The surface the binder covers is a patch where one helix near the start of the target chain lies beside the loops and the helix near its end. It is mixed ground: acidic side chains at one edge, a greasy groove along the early helix, basic side chains further down, and a proline-bearing loop with exposed backbone. The target is the putative transcriptional regulatory protein pdtaR from Planctomycetota, and the sequence may be only one domain of it. The structures and binding effects described here are all calculated; nobody has measured them.

Target sequence: MKRSLRIVIADDEADIRQGFRRLLCKLGCEVVGEAENGRDLIALCAAERPDLVITDVRMPEMSGIEAAKAISKNSAIPVIVVSSYERPDVEDCDFITDFLLKPICITELRAAISKAYDGAF

The binder is a minibinder of 83 residues, and two of its helices, the third and the fourth, do the touching.

Starting binder sequence: SLSDMIAAIVRKMAPEFSEKSLEKMLEKAKDFTEPTPSNVTKAQFAFAKILDENGESEETEAKLLKEFKKLQKKVVAMERANQ

Structure prediction before any mutation:
């Protein structure tokens, strides 16, 4: 059996993180950390060294994009960005492998993870 | 209200759902009254859970998602019109 992907999720709303946690569990992934802001996301990635990050854009203190840039300086962890709004115009973000408009379902999430992590399923 | 908009989607798609799923979704829709992008996402997650627990297909969930994505675009547009 393939090992579970270790994933960190970031969103400032608990109910939304719970929804992502449910979908990821159904996909056989393990949520190893949850962050409510970009600063905590950076800290969790350093501590947990996940295979993949899923982050919202708009979070208090530090955006998910800013956090992803900081994480990319020290790791090759792929990032999937999710948002209710159009994709922001960002440069030099090869570490962002996909951008998804919320709401999303399990099929869409499976595809994004497969794209970000070769051999995920 | 958002709940009325959600209920309209559910009723339009009623033939796609079991009676059990339909009843649960119409009751759950009442929880989401403010038309915010966050509430649209929360509602879709809640409905996906209902469909999954009741054994509905991933195809059915995908059809519902298409409707919720349209709703999200509308709600985002409403939010911007009020700024």
């Amino acid at each position: 059996m393939k090992r579970s992907l270790r994933i960190v999720i970031a969103d400032d709303e608990a109910d939304i993180r719970q929804g992502f946690r449910r979908l990821l569990c159904k996909l056989g992934c393990e949520v190893v950390g949850e962050a409510e802001n970009g600063r905590d996301l950076i800290a969790l990635c350093a501590a947990e060294r996940p295979d993949l990050v899923i982050t919202d854009v708009r979070m208090p203190e530090m955006s998910g994009i800013e956090a992803a840039k900081a994480i990319s300086k020290n790791s090759a962890i792929p990032v999937i960005v999710v948002s209710s709004y159009e994709r922001p115009d960002v440069e030099d973000c090869d570490f962002i492998t996909d951008f998804l408009l919320k709401p999303i379902c399990i099929t869409e999430l499976r595809a994004a993870i497969s794209k970000a992590y070769d051999g995920a399923f | 209200s958002l709940s009325d908009m959600i209920a309209a989607i559910v009723r339009k798609m009623a033939p796609e759902f079991s009676e059990k799923s339909l009843e649960k979704m119409l009751e759950k829709a009442k929880d989401f009254t403010e038309p915010t992008p966050s509430n649209v996402t929360k509602a879709q997650f809640a409905f996906a859970k209902i469909l999954d627990e009741n054994g509905e297909s991933e195809e059915t969930e995908a059809k519902l998602l298409k409707e919720f994505k349209k709703l999200q675009k509308k709600v985002v547009a409403m939010e911007r019109a009020n700024q």

On the binder's helix 3, Lys42 forms a salt bridge with target Glu13, Phe45 sits on target Ile16, Gly19, Phe20 and Leu23, and Asp52 pairs with target Arg22 and Lys26. On helix 4, Leu65 covers target Pro103, Ile104 and Cys105, Lys69 pairs with target Glu108, and Glu79 meets target Tyr85. Each mutant below is compared with the baseline, meaning the best design so far.

Q: What happens when P37E, at the start of the binder's helix 3, is combined with K69F, in the middle of helix 4?

A: A large predicted loss, so the baseline stays as it is. Pro37 rests on target Tyr85; Glu37 still does, and adds a hydrogen bond to target Ser84. Lys69 gives up its salt bridge with target Glu108 and its hydrogen bonds to the backbone of Leu101 and Pro103, while Phe69 only lies against Leu101. Because the edits come together, the contacts cannot say which one does the harm.

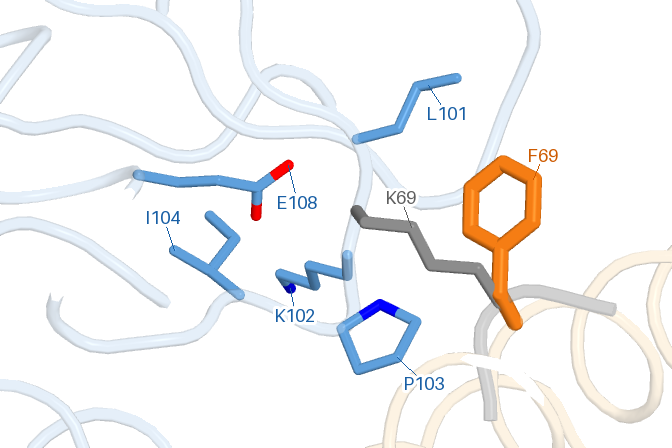
Close-up of K69F, with the old side chain in gray, the new one in orange, and target residues Leu101, Lys102, Pro103, Ile104 and Glu108 in blue. Dashes in these pictures mark polar contacts in a single prediction; only those that persist from model to model count as bonds in the text.

Q: And if Pro37 becomes glycine while Lys49, further along helix 3, becomes arginine: P37G/K49R?

A: No clear predicted change, and the baseline stands. Gly37 loses the contact with target Tyr85 and only grazes Ser84. Arg49 trades Lys49's packing against target Arg22 for a hydrogen bond to target Gln18. Elsewhere, binder Glu61 gains a salt bridge with Arg22, while Leu65 and Lys69 each lose a contact. These gains and losses may roughly cancel.

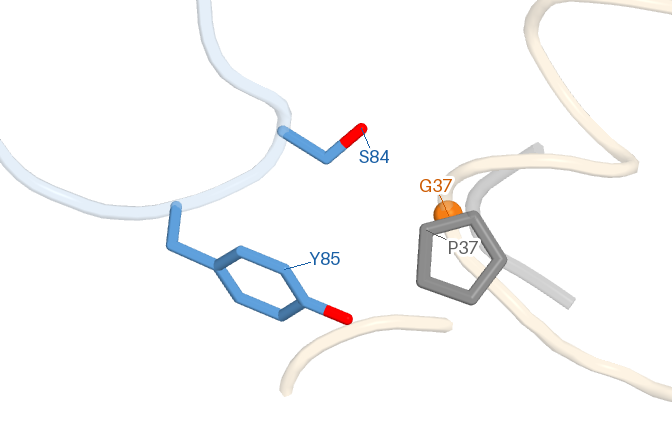
Close-up of P37G, with target residues Ser84 and Tyr85.

Q: What does V40A/E79K do, with one edit on helix 3 and the other near the end of helix 4?

A: Here the predicted loss is large, and the baseline is kept. Residue 40 has no steady contact with the target before or after, so any effect of that edit would have to come through the binder itself. Lys79 keeps the hydrogen bond to target Tyr85 but no longer packs against the ring as Glu79 does. Those changes look too small to explain the result, and the pair cannot be separated.

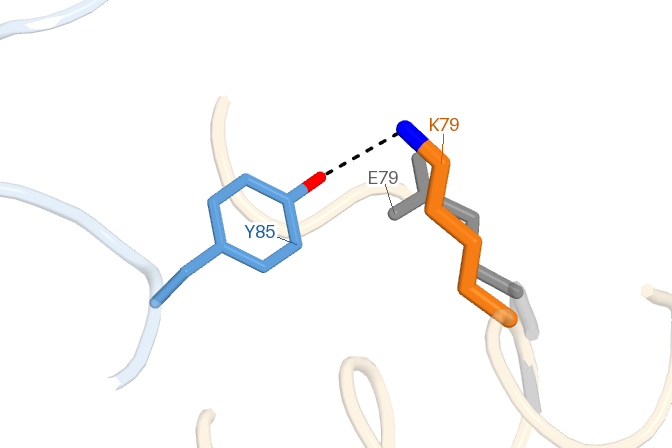
Close-up of E79K, with target residue Tyr85.

Q: Gln44 lies on helix 3, facing the target's proline-bearing loop. What does Q44W bring?

A: A plain predicted gain, and the edit joins the baseline. Gln44 packs against target Pro103. Trp44 does too, and adds a hydrogen bond to the backbone of target Ile104. A likely reason is that tryptophan offers a broad aromatic face to the proline and still has a polar group to spend on the loop.

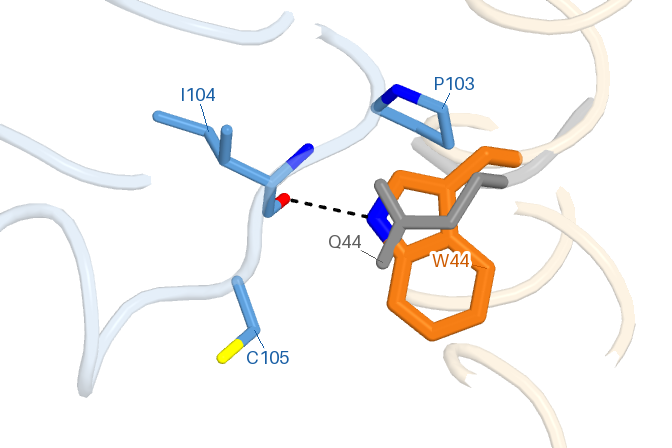
Close-up of Q44W, with target residues Pro103, Ile104 and Cys105.

Q: With Trp44 in place, how does K49H/F68H fare, with histidines on both helices?

A: The prediction shows no clear change, so neither edit is carried forward. His49 packs against target Arg22 just as Lys49 does, and residue 68 makes only slight contact with target Pro103 in either form. Binder Gln72 loses a hydrogen bond to target Ser84. With the direct contacts nearly the same, a flat result is unsurprising.

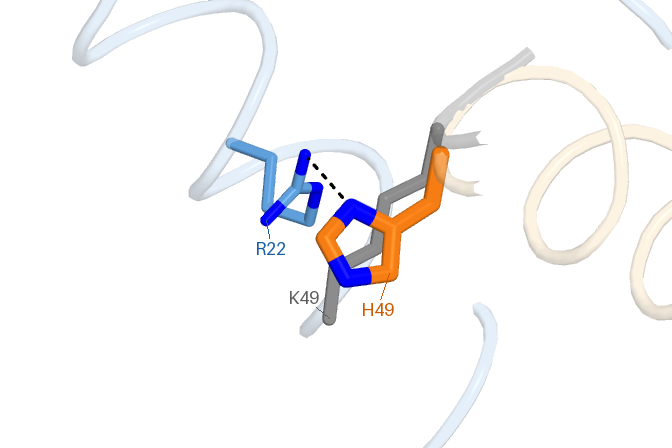
Close-up of K49H, with target residue Arg22.

Q: Phe45 reaches from helix 3 into the greasy groove of the target's early helix. What if it becomes isoleucine, F45I?

A: This mutant brings a predicted loss of moderate size, and the baseline keeps its phenylalanine. Phe45 touches target Ile16, Gly19, Phe20 and Leu23, whereas Ile45 reaches only Ile16 and Gly19. Binder Lys69 also stops packing against target Pro103. Isoleucine is greasy too, but it is smaller and branches close to the backbone, a shape that may fill this groove poorly.

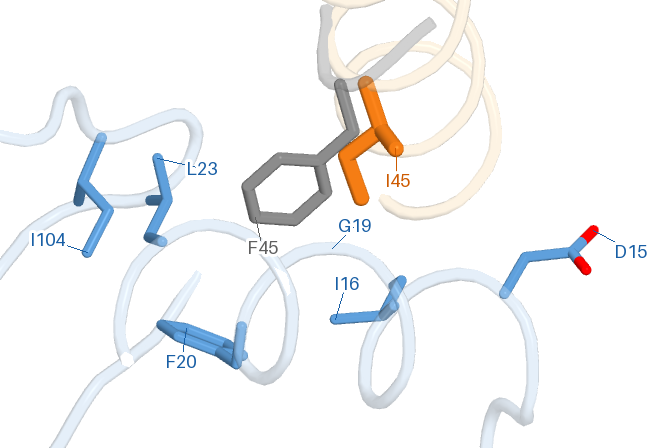
Close-up of F45I, with target residues Asp15, Ile16, Gly19, Phe20, Leu23 and Ile104.

Q: Lys42 sits on helix 3 beside the target's acidic edge. What does K42P do?

A: It causes a large predicted loss, and the baseline is unchanged. Lys42 holds a salt bridge with target Glu13 and packs on Glu13, Asp15 and Ile16; Pro42 keeps only Ile16. Neighboring Phe45 also loses target Phe20. Besides having no charge to offer the acids, proline fits poorly inside a helix, which may be why the damage spreads.

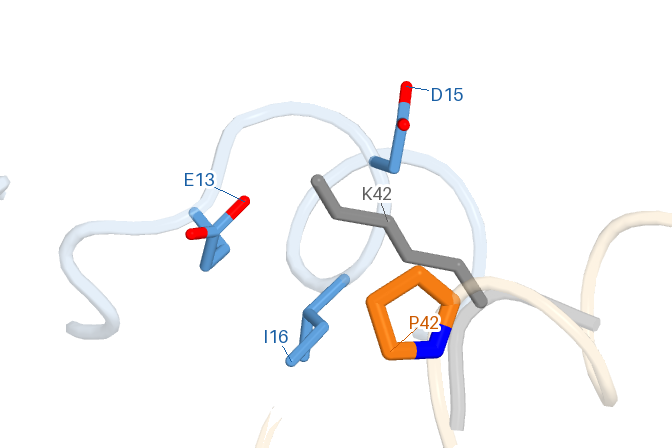
Close-up of K42P, with target residues Glu13, Asp15 and Ile16.

Q: On helix 4, what comes of enlarging one side chain and trimming another, L65F/K69A?

A: No clear predicted change; the baseline stays. Phe65 keeps Leu65's contacts with target Pro103, Ile104 and Cys105 and adds Glu108. Ala69 drops the salt bridge with Glu108 and the hydrogen bonds to the backbone of Leu101 and Pro103. The larger greasy surface at 65 may make up for the polar contacts lost at 69, though the pair cannot prove it.

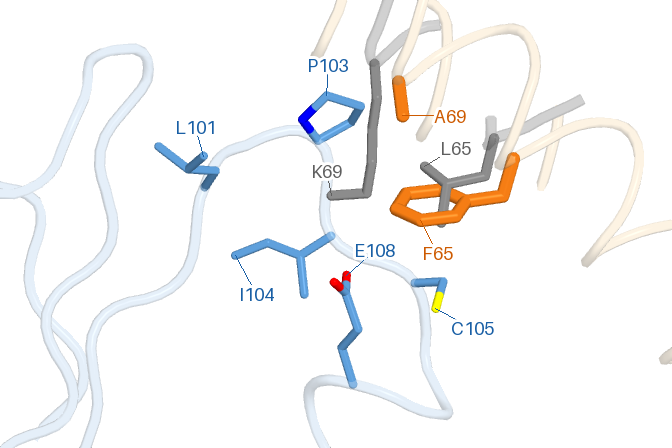
Close-up of L65F and K69A, with target residues Leu101, Pro103, Ile104, Cys105 and Glu108.

Q: What if Glu79 on helix 4 gives up its charge but keeps nearly its size, E79Q?

A: The effect is predicted to be neutral, and the baseline keeps its glutamate. Gln79 holds the hydrogen bond to target Tyr85 but loses the packing against it. Since the tyrosine is uncharged, a polar side chain may serve here as well as an acidic one.

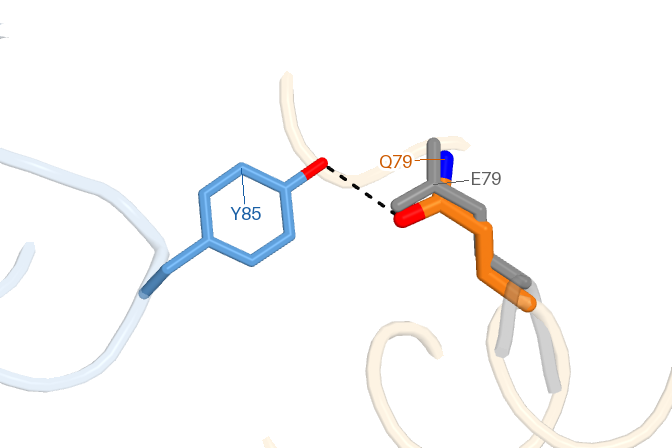
Close-up of E79Q, with target residue Tyr85.

Q: Ser38, near the start of helix 3, is small and faces the target's acids. What does S38Y do?

A: A predicted loss, not a drastic one, and the baseline retains serine. Ser38 makes a hydrogen bond to target Glu13. Tyr38 instead packs on Glu13 and Ile16 and hydrogen-bonds to Asp15. Meanwhile binder Lys42 swaps its salt bridge with Glu13 for one with Asp15. The bulky ring gains contacts of its own, but perhaps at the expense of the lysine beside it.

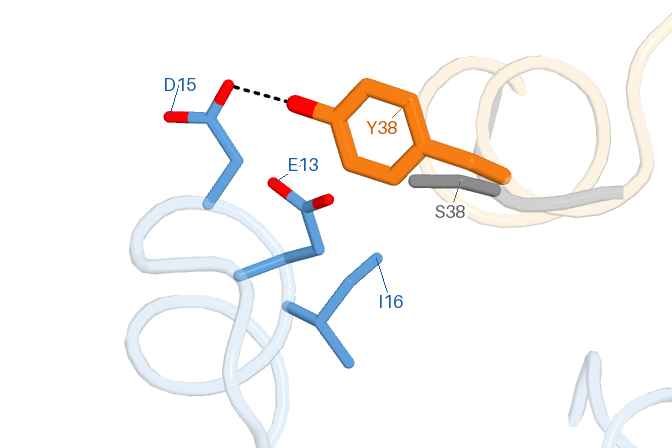
Close-up of S38Y, with target residues Glu13, Asp15 and Ile16.

Q: Back at the start of helix 3, what does P37V do when made alone?

A: The mutant shows a predicted loss, and proline stays in the baseline. Val37 packs on both Ser84 and Tyr85 of the target, where Pro37 touches only Tyr85. Binder Glu79, however, stops packing on Tyr85, and Gln72 moves a hydrogen bond from the backbone of Lys102 to that of Ser84. The edited residue touches more, not less, so the contacts do not explain the result.

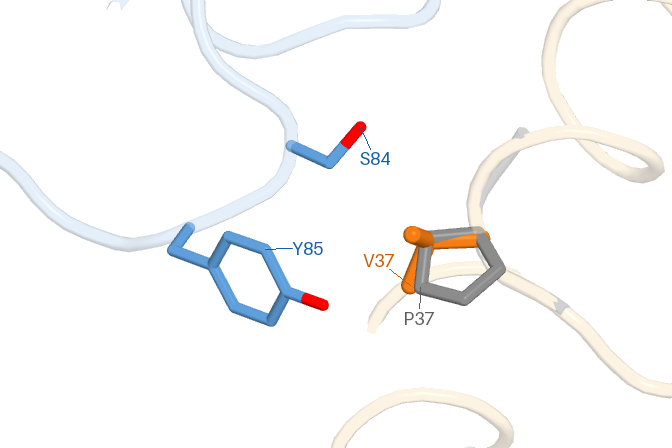
Close-up of P37V, with target residues Ser84 and Tyr85.

Q: Lys69 on helix 4 meets both an acid and exposed backbone. Does K69R change anything?

A: Not clearly, by prediction, and the lysine remains in the baseline. Arg69 keeps the salt bridge with target Glu108 and the hydrogen bond to the backbone of Pro103, losing only the one to Leu101. The positive charge is preserved, which fits a neutral outcome.

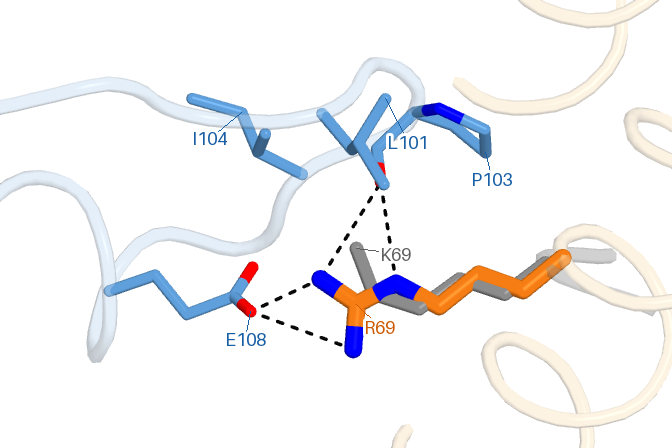
Close-up of K69R, with target residues Leu101, Pro103, Ile104 and Glu108.

Q: What if Ser38 becomes a positive side chain instead of an aromatic one, S38K?

A: The predicted effect is about even, so the baseline does not move. Lys38 forms salt bridges with target Asp12 and Glu13, where Ser38 has a single hydrogen bond to Glu13. Opposite charges suit each other, but Lys42 already serves Glu13, so a second lysine may add little.

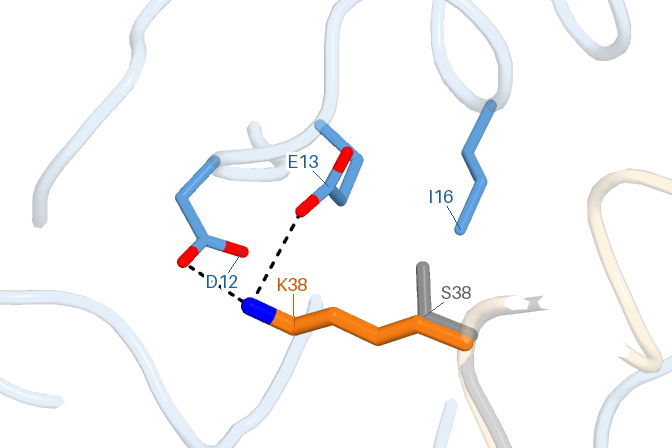
Close-up of S38K, with target residues Asp12, Glu13 and Ile16.

Q: Lys49 packs on a target arginine of like charge. Does reversing its charge, K49E, help?

A: There is no clear predicted change, and the baseline keeps Lys49. Glu49 packs on target Arg22 much as the lysine does, and no salt bridge is seen. Binder Asp52 already pairs with that arginine, which may leave little for another acid to add.

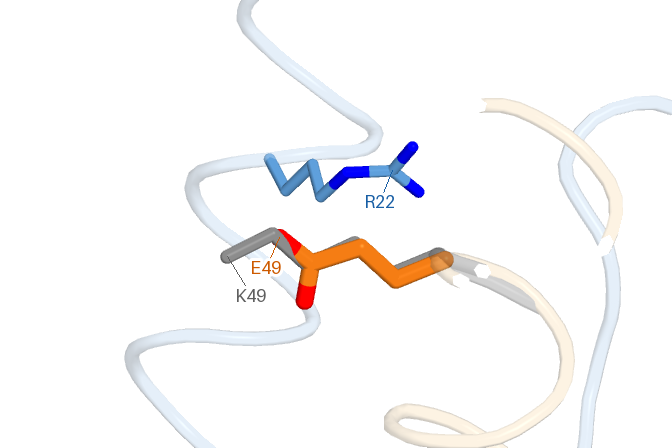
Close-up of K49E, with target residue Arg22.

Q: The greasy groove gets another candidate: what does F45L do?

A: It makes no clear predicted difference, though phenylalanine stays in the baseline. Leu45 touches target Ile16 and Gly19 but not Phe20 or Leu23, the same direct contacts that Ile45 makes. Lost contacts alone therefore cannot explain why isoleucine does worse. Leucine branches further from the backbone, so side-chain shape may matter.

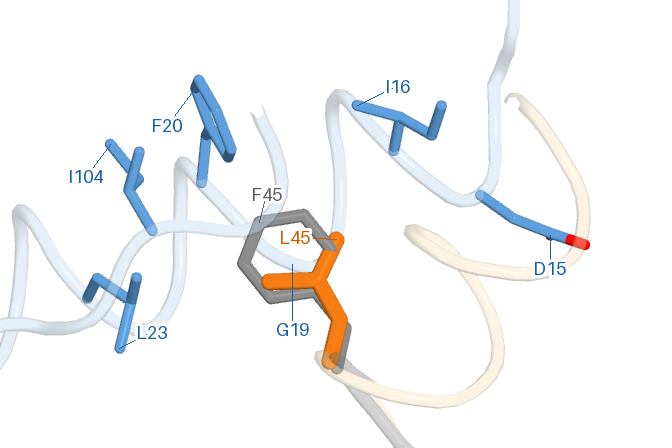
Close-up of F45L, with target residues Asp15, Ile16, Gly19, Phe20, Leu23 and Ile104.

Q: What follows from F47L on helix 3 together with L65N on helix 4?

A: A plain predicted gain, and both edits enter the baseline. Residue 47 has no steady contact with the target in either form. Asn65 gives up Leu65's packing on target Pro103 and Ile104, keeps Cys105, and makes a hydrogen bond to the backbone of Pro103. Trp44 now packs on Cys105 as well. A polar side chain may suit this exposed backbone, but the two edits share the credit.

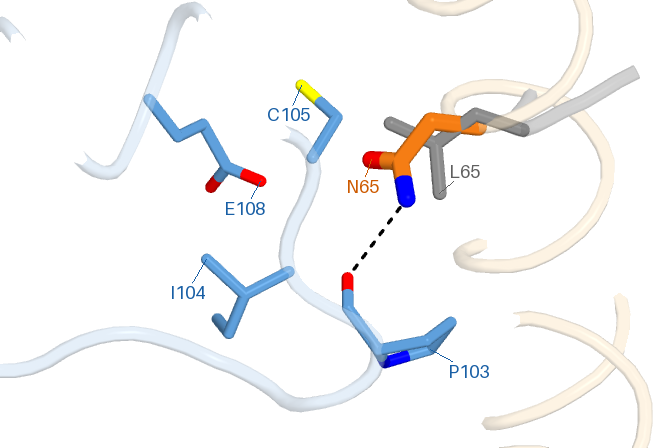
Close-up of L65N, with target residues Pro103, Ile104, Cys105 and Glu108.

Q: On this new baseline, what if Lys69 turns greasy, K69I?

A: The prediction is again neutral, and Lys69 stays. Ile69 loses the salt bridge with target Glu108 and the hydrogen bonds to the backbone of Leu101 and Pro103, but packs on Leu101 and Pro103 instead. Greasy contact may stand in for polar contact at this spot.

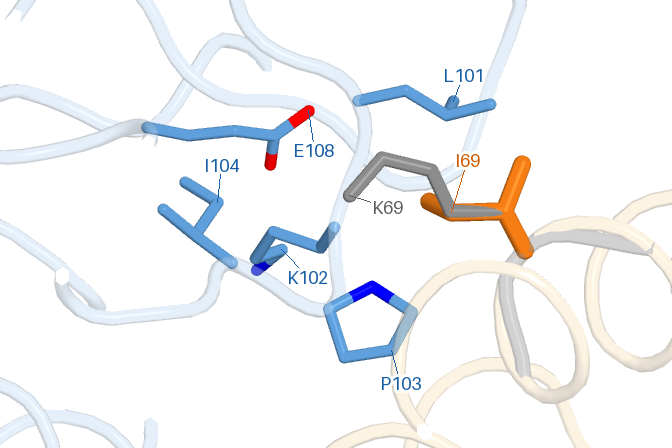
Close-up of K69I, with target residues Leu101, Lys102, Pro103, Ile104 and Glu108.

Q: Arg80, near the end of helix 4, reaches an acid at the patch's edge. What does R80A cost?

A: Nothing clear, by prediction, and the baseline keeps its arginine. Arg80 forms a salt bridge with target Glu86, while Ala80 has no steady contact at all. Water can also satisfy charged groups, so this pairing may contribute little.

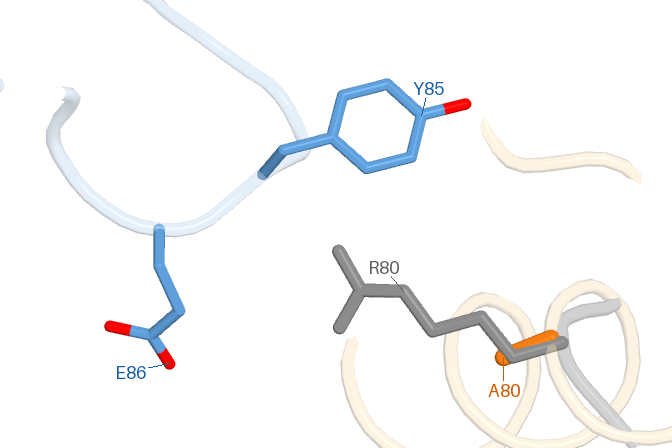
Close-up of R80A, with target residues Tyr85 and Glu86.

The best design overall is therefore the start plus Q44W/F47L/L65N, with a large predicted gain over that start and a confidently modelled interface.

Final binder sequence: SLSDMIAAIVRKMAPEFSEKSLEKMLEKAKDFTEPTPSNVTKAWFALAKILDENGESEETEAKLNKEFKKLQKKVVAMERANQ

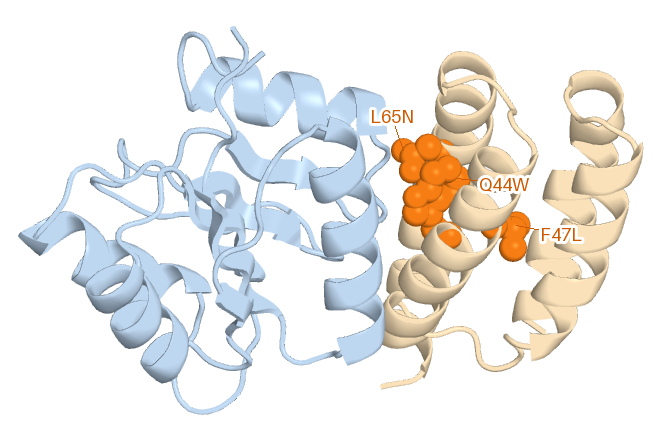
The whole final complex, with the target in pale blue, the binder in pale orange, and the side chains that differ from the start as orange spheres.

So what does this target want from a binder? The predictions favor a large aromatic at 44, where tryptophan covers Pro103 and hydrogen-bonds to the loop's backbone; this is the clearest lesson, because that edit was made alone. They favor a greasy side chain at 45 for the groove around Ile16 and Gly19: phenylalanine or leucine, but not isoleucine. At 42 they favor lysine facing Glu13 and Asp15, and warn against proline.

Position 38 does well with serine or lysine, while tyrosine costs. Position 37 is best left as proline: valine alone brings a loss, and glutamate appears in a poor pair, though glycine passes in another. Asparagine at 65 looks promising beside Pro103 and Cys105, but it arrives with F47L, so its own share is unknown.

Other positions are forgiving. At 49, glutamate alone is neutral, as are arginine and histidine in pairs. At 69, arginine and isoleucine are neutral alone, and alanine is in a pair; phenylalanine appears only in a pair that does badly. Glutamine is accepted at 79, whereas lysine there belongs to another poor pair, and alanine is accepted at 80. The broader lesson is that adding contacts is not enough: Tyr38 and Val37 both touch more of the target, yet both are predicted to bind less well.